# Substitutions in a minibinder against the JUNGBRUNNEN 1 NAC domain

The target was the NAC domain of the Arabidopsis thaliana transcription factor JUNGBRUNNEN 1.

Target sequence: PLPGFRFHPTDEELLGYYLRRKVENKTIKLELIKQIDIYKYDPWDLPRVSSVGEKEWYFFCMRGRKYRNSVRPNRVTGSGFWKATGIDKPVYSNLDCVGLKKSLVYYLGSAGKGTKTDWMMHEFRLPSTTKTDSPAQQAEVWTLCRIFKR

Starting binder sequence: MKVVKLNVYQVDEKTDDEELVATIKSDDVEDILERLKEIGINPFLVKDGKLYMYQEFEEKYDEVYLDYAIVNVANDDDHEEFEIEVGLIDENE

All structures were generated by a model, and all binding effects were predicted by scoring those interfaces rather than measured.

## p.Tyr68Asn

The binder substitution p.Tyr68Asn, in strand 6, left the prediction as poor as before. A small amide replaced an aromatic ring, but neither binder could be placed reliably on the target, so there were no contacts to compare. The start remained the parent sequence.

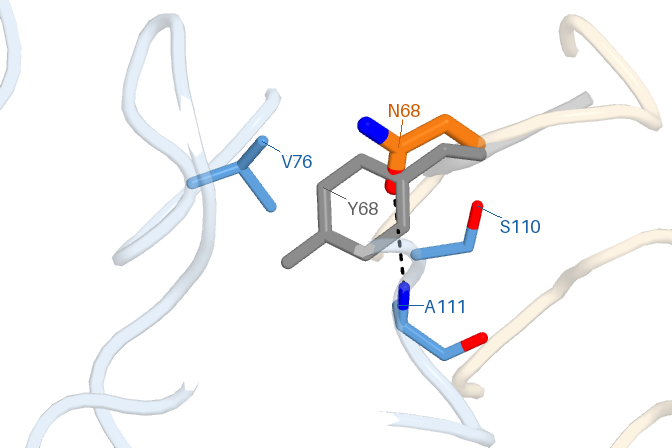
Overlay of binder p.Tyr68Asn on the new pose, with the old side chain gray, the new one orange, and target Val76, Ser110 and Ala111 blue. Only one of the repeated predictions is pictured each time, with dashes for its possible hydrogen bonds; the description keeps to bonds found in a majority of the models.

## p.Phe57Gln and p.Glu63Val

With p.Phe57Gln and p.Glu63Val, the binder was no more likely to bind, by the model. Making a loop residue polar and removing a charge from strand 5 left the binding mode unresolved, and neither change was kept.

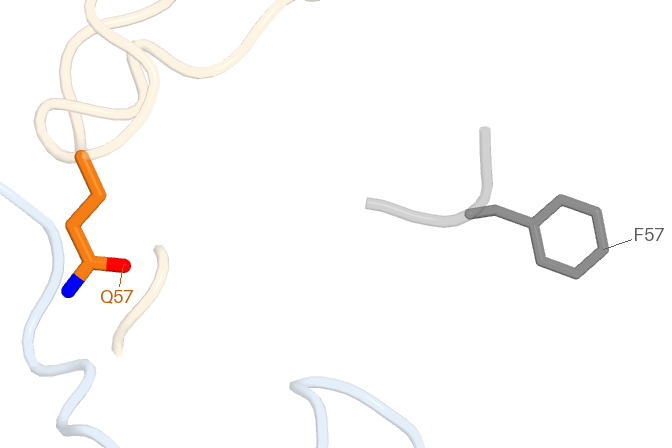
Overlay of binder p.Phe57Gln, with no target residue near enough to draw.

## p.Tyr9Gln and p.Glu63Tyr

Combining p.Tyr9Gln with p.Glu63Tyr came out level with the parent sequence, which stayed in place. Strand 1 lost an aromatic ring and strand 5 gained one, yet the placement was still uncertain.

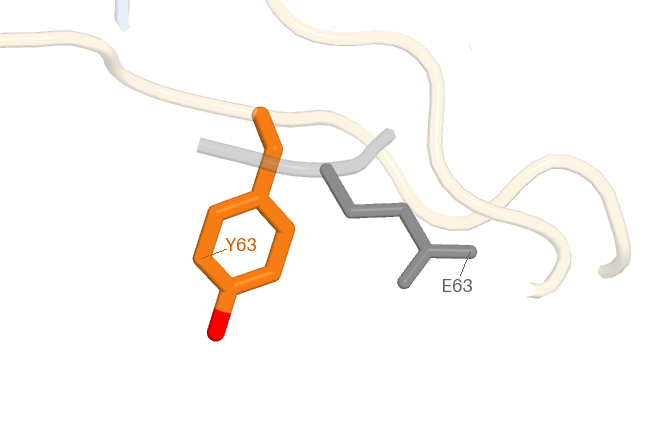
Overlay of binder p.Glu63Tyr, with no target residue within drawing range.

## p.Glu18Ile and p.Phe57Lys

The pair p.Glu18Ile and p.Phe57Lys made no difference by the score. These changes in strand 2 and a loop made the binder less negative without producing a dependable complex, and both were dropped.

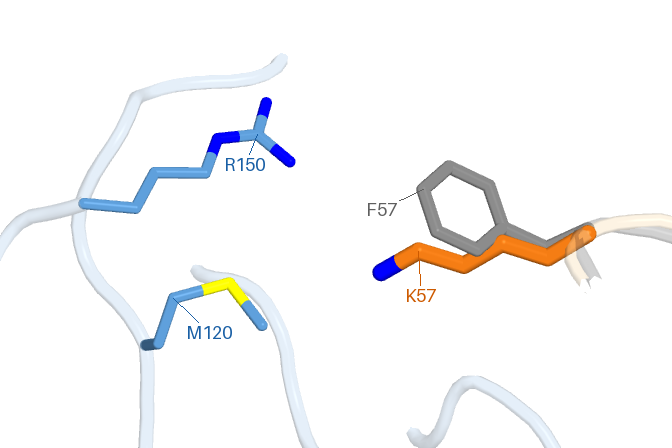
Overlay of binder p.Phe57Lys near target Met120 and Arg150.

## p.Gln55Asp

On its own, p.Gln55Asp was predicted to stabilize the complex, and this variant became the parent sequence. The binder now had a credible placement, with Asp55 in strand 4 forming a salt bridge to target Lys89. Swapping a neutral amide for a shorter, negative side chain plausibly helped locate the binder beside that lysine.

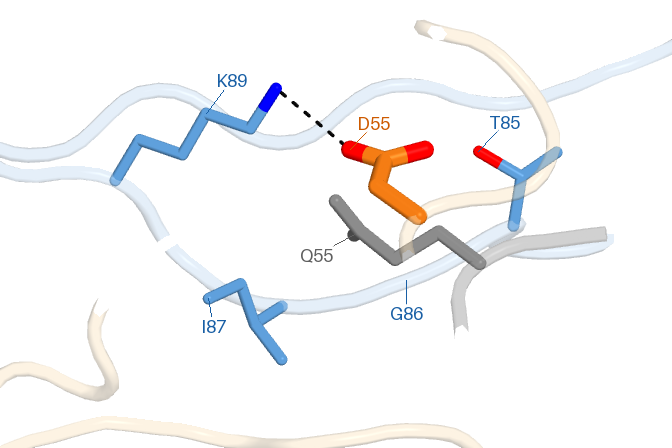
Binder p.Gln55Asp beside target Thr85, Gly86, Ile87 and Lys89.

## p.Glu58Tyr and p.Tyr65Trp

The loop substitutions p.Glu58Tyr and p.Tyr65Trp together came out behind in the prediction and were discarded. Binder Glu58 had formed a salt bridge with target Lys89, while binder Tyr65 had rested against target Pro90, Cys97 and Leu100. The variant could not be docked with confidence. The lost charge, the bulkier ring or both may have been responsible.

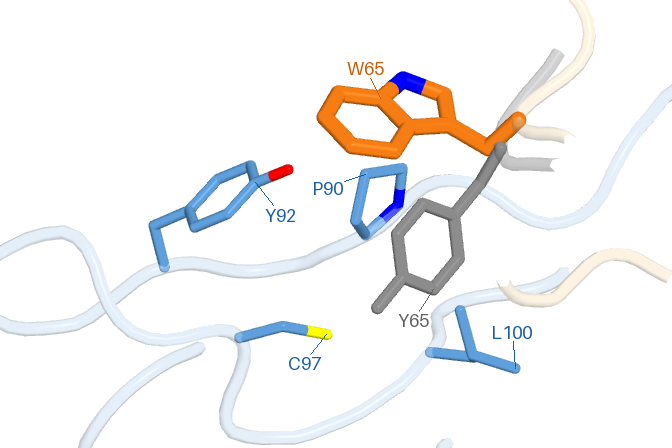
Binder p.Tyr65Trp with target Pro90, Tyr92, Cys97 and Leu100.

## p.Phe57Glu and p.Glu81Leu

A variant carrying p.Phe57Glu and p.Glu81Leu was far less likely to bind, by the model, and was not kept. Binder Phe57 had lain against target Thr85, Ser103, Val105 and Met120, and binder Glu81 in strand 7 had paired with target Arg72. No reliable placement survived, perhaps because aromatic packing and a salt bridge were removed at once.

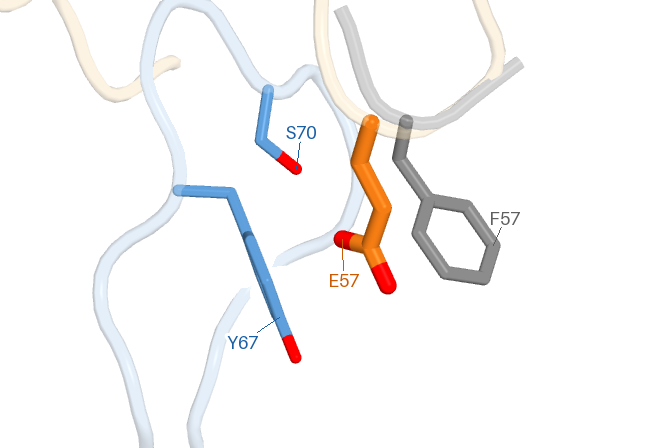
Overlay of binder p.Phe57Glu on the new pose, near target Tyr67 and Ser70.

## p.Ile70Thr and p.Val71Ala

In strand 6, p.Ile70Thr plus p.Val71Ala came out far ahead in the prediction, and both entered the parent sequence. Binder Ile70 had touched target Val71 and made backbone hydrogen bonds to target Asp88 and Lys102, while the binder's own Val71 had contacted target Ile87. Afterwards, Thr70 lay against Asp88, and the backbone of Ala71 bonded to Asp88 and Lys102.

The binder shifted, bringing its Met53 onto target Gly86 and its Tyr65 onto target Ile87, although the Asp55 salt bridge was lost. Smaller side chains may have let the strand settle more comfortably, but this variant could not separate their contributions.

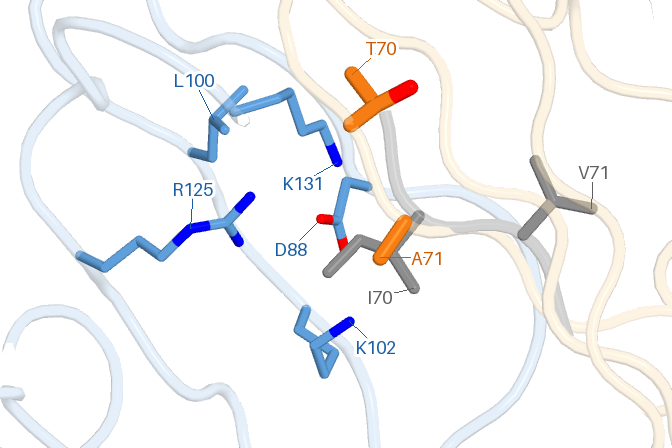
Overlay of binder p.Ile70Thr and p.Val71Ala, with target Asp88, Leu100, Lys102 and Arg125.

## p.Thr15Asp

The loop substitution p.Thr15Asp was predicted to be very harmful and was rejected. Both residues made a backbone hydrogen bond to target Lys66, so the local contact did not explain the drop. The binder moved, however, and its Val11 and Glu18 lost their contacts with target Arg72, which may have outweighed new packing elsewhere.

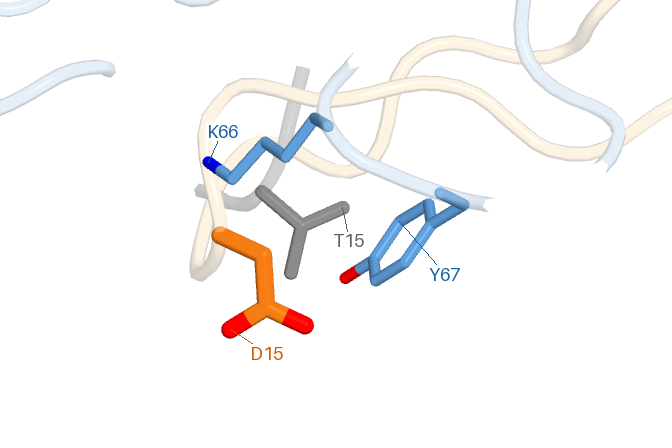
Binder p.Thr15Asp next to target Lys66 and Tyr67.

## p.Phe57Glu and p.Gly87Lys

Pairing p.Phe57Glu with p.Gly87Lys was inferior by the score, so the parent sequence stood. Binder Phe57 had contacted target Thr85, Val105, Lys116 and Met120. Glu57 lost Val105 but formed salt bridges with target Lys116 and Arg150 in a shifted complex. Binder position 87, in strand 7, had no consistent contact either way. The new charge pairs may have been a poor trade for the ring, though an indirect effect of Lys87 remained possible.

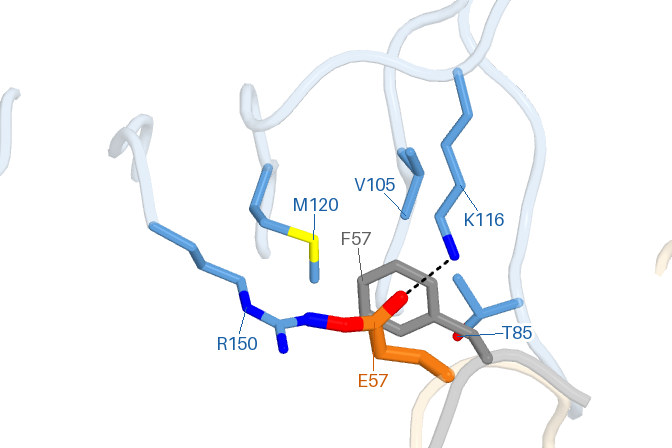
Binder p.Phe57Glu among target Thr85, Val105, Lys116, Met120 and Arg150.

## p.Glu13Asn, p.Phe57Glu and p.Asn72Tyr

Together, p.Glu13Asn, p.Phe57Glu and p.Asn72Tyr were predicted to destabilize the complex greatly, and none was retained. Binder loop residue 13 moved from target Gly112 to Phe81. Binder Glu57 again paired with target Lys116 and lost Val105. In strand 6, Tyr72 still touched target Ile87 but lacked the asparagine's hydrogen bond to the target Asp88 backbone. Every Glu57 variant had fallen behind, which cast suspicion on it, but it was never tested alone.

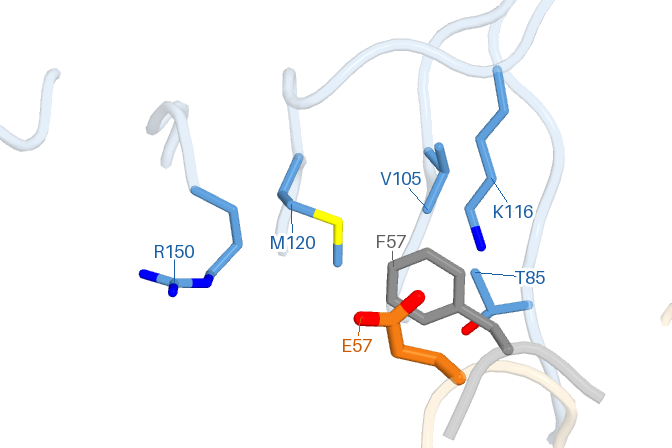
Binder p.Phe57Glu in this variant, with target Thr85, Val105, Lys116, Met120 and Arg150.

## p.Asp62Val, p.Tyr68Gly and p.Ala74Phe

The combination of p.Asp62Val, p.Tyr68Gly and p.Ala74Phe was superior by the score and was carried forward. In strand 5, Val62 gave up the aspartate's salt bridge to target Lys89, lying against that residue and Ile87. In strand 6, Gly68 lost the tyrosine's contacts with target Pro90, Tyr92 and Cys97 but gained a backbone hydrogen bond to Arg125. Binder Phe74 reached target Lys83, where alanine had made no lasting contact.

Nonpolar packing along the lysines' hydrocarbon stems may have helped, as may glycine's backbone freedom. The binder also shifted, and no single substitution could take the credit.

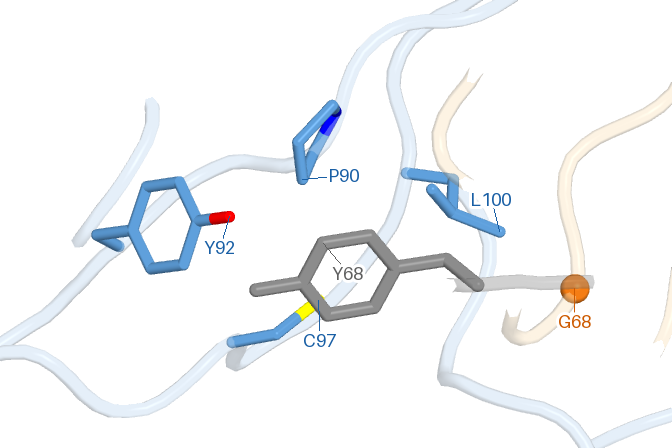
Binder p.Tyr68Gly with target Pro90, Tyr92, Cys97 and Leu100.

## p.Val11Ala, p.Glu13Thr and p.Glu85His

With p.Val11Ala, p.Glu13Thr and p.Glu85His, the design was less likely to bind, by the model, and was set aside. In strand 1, Ala11 only grazed target Arg72, against which valine had packed. Binder Thr13 lost the glutamate's contact with target Ala111, and His85, at a previously unengaged strand 7 position, just brushed target Gln138. As the binder moved, its Asp16 also lost a salt bridge to Arg72, so a looser hold on that arginine was a plausible cause.

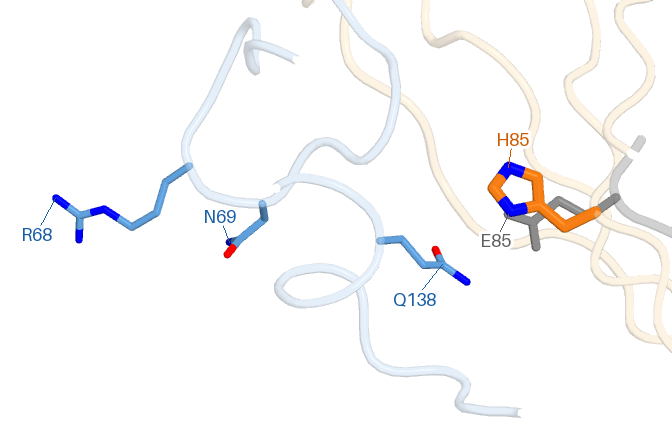
Binder p.Glu85His near target Arg68, Asn69 and Gln138.

## p.Thr70Ile

The reversion p.Thr70Ile came out far behind in the prediction and was not adopted. Binder Thr70 had made backbone hydrogen bonds to target Asp88 and Lys102 and a side-chain hydrogen bond to Arg125. With isoleucine, which is larger and lacks a hydroxyl, the placement became unreliable. Ile70 had permitted a defined complex earlier, so the need for threonine probably depended partly on the surrounding substitutions.

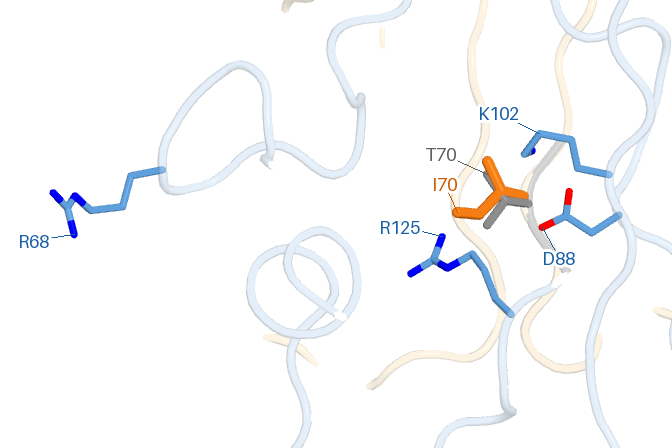
Binder p.Thr70Ile with target Arg68, Asp88, Lys102 and Arg125.

## The resulting design and what the predictions favored

The best design carried p.Gln55Asp, p.Asp62Val, p.Tyr68Gly, p.Ile70Thr, p.Val71Ala and p.Ala74Phe. It came out far ahead of the start, with a confidently predicted interface.

Final binder sequence: MKVVKLNVYQVDEKTDDEELVATIKSDDVEDILERLKEIGINPFLVKDGKLYMYDEFEEKYVEVYLDGATANVFNDDDHEEFEIEVGLIDENE

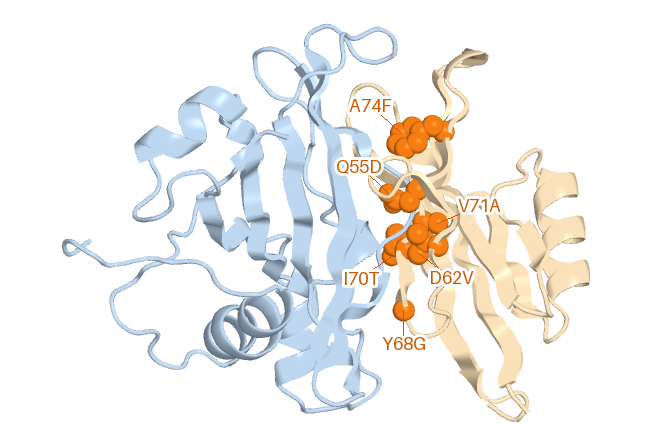
The whole final complex, with the target pale blue, the binder pale orange and side chains that differ from the start as orange spheres.

The predictions favored a binder that followed target Lys83 to Pro90 closely, with backbone hydrogen bonds from binder positions 56, 70 and 72. The clearest evidence supported short polar side chains at 55 and 70. In the final complex, Asp55 hydrogen-bonded to target Thr85 and the Ile87 backbone, and Thr70 to target Arg125.

Evidence from combined substitutions was less direct. It favored aromatic Phe57 near target Met120, Tyr65 near target Pro90 and Leu100, an amide at 72, small residues at 68 and 71, and nonpolar ones at 62 and 74. Binder acids complemented the target's basic residues, with Glu58 facing Lys89, and Asp16 and Glu81 facing Arg72.

Extra negative charge was not generally helpful, however. The predictions disfavored Asp15 and every variant containing Glu57, as well as restoring Ile70 and changes that stripped contacts from target Arg72.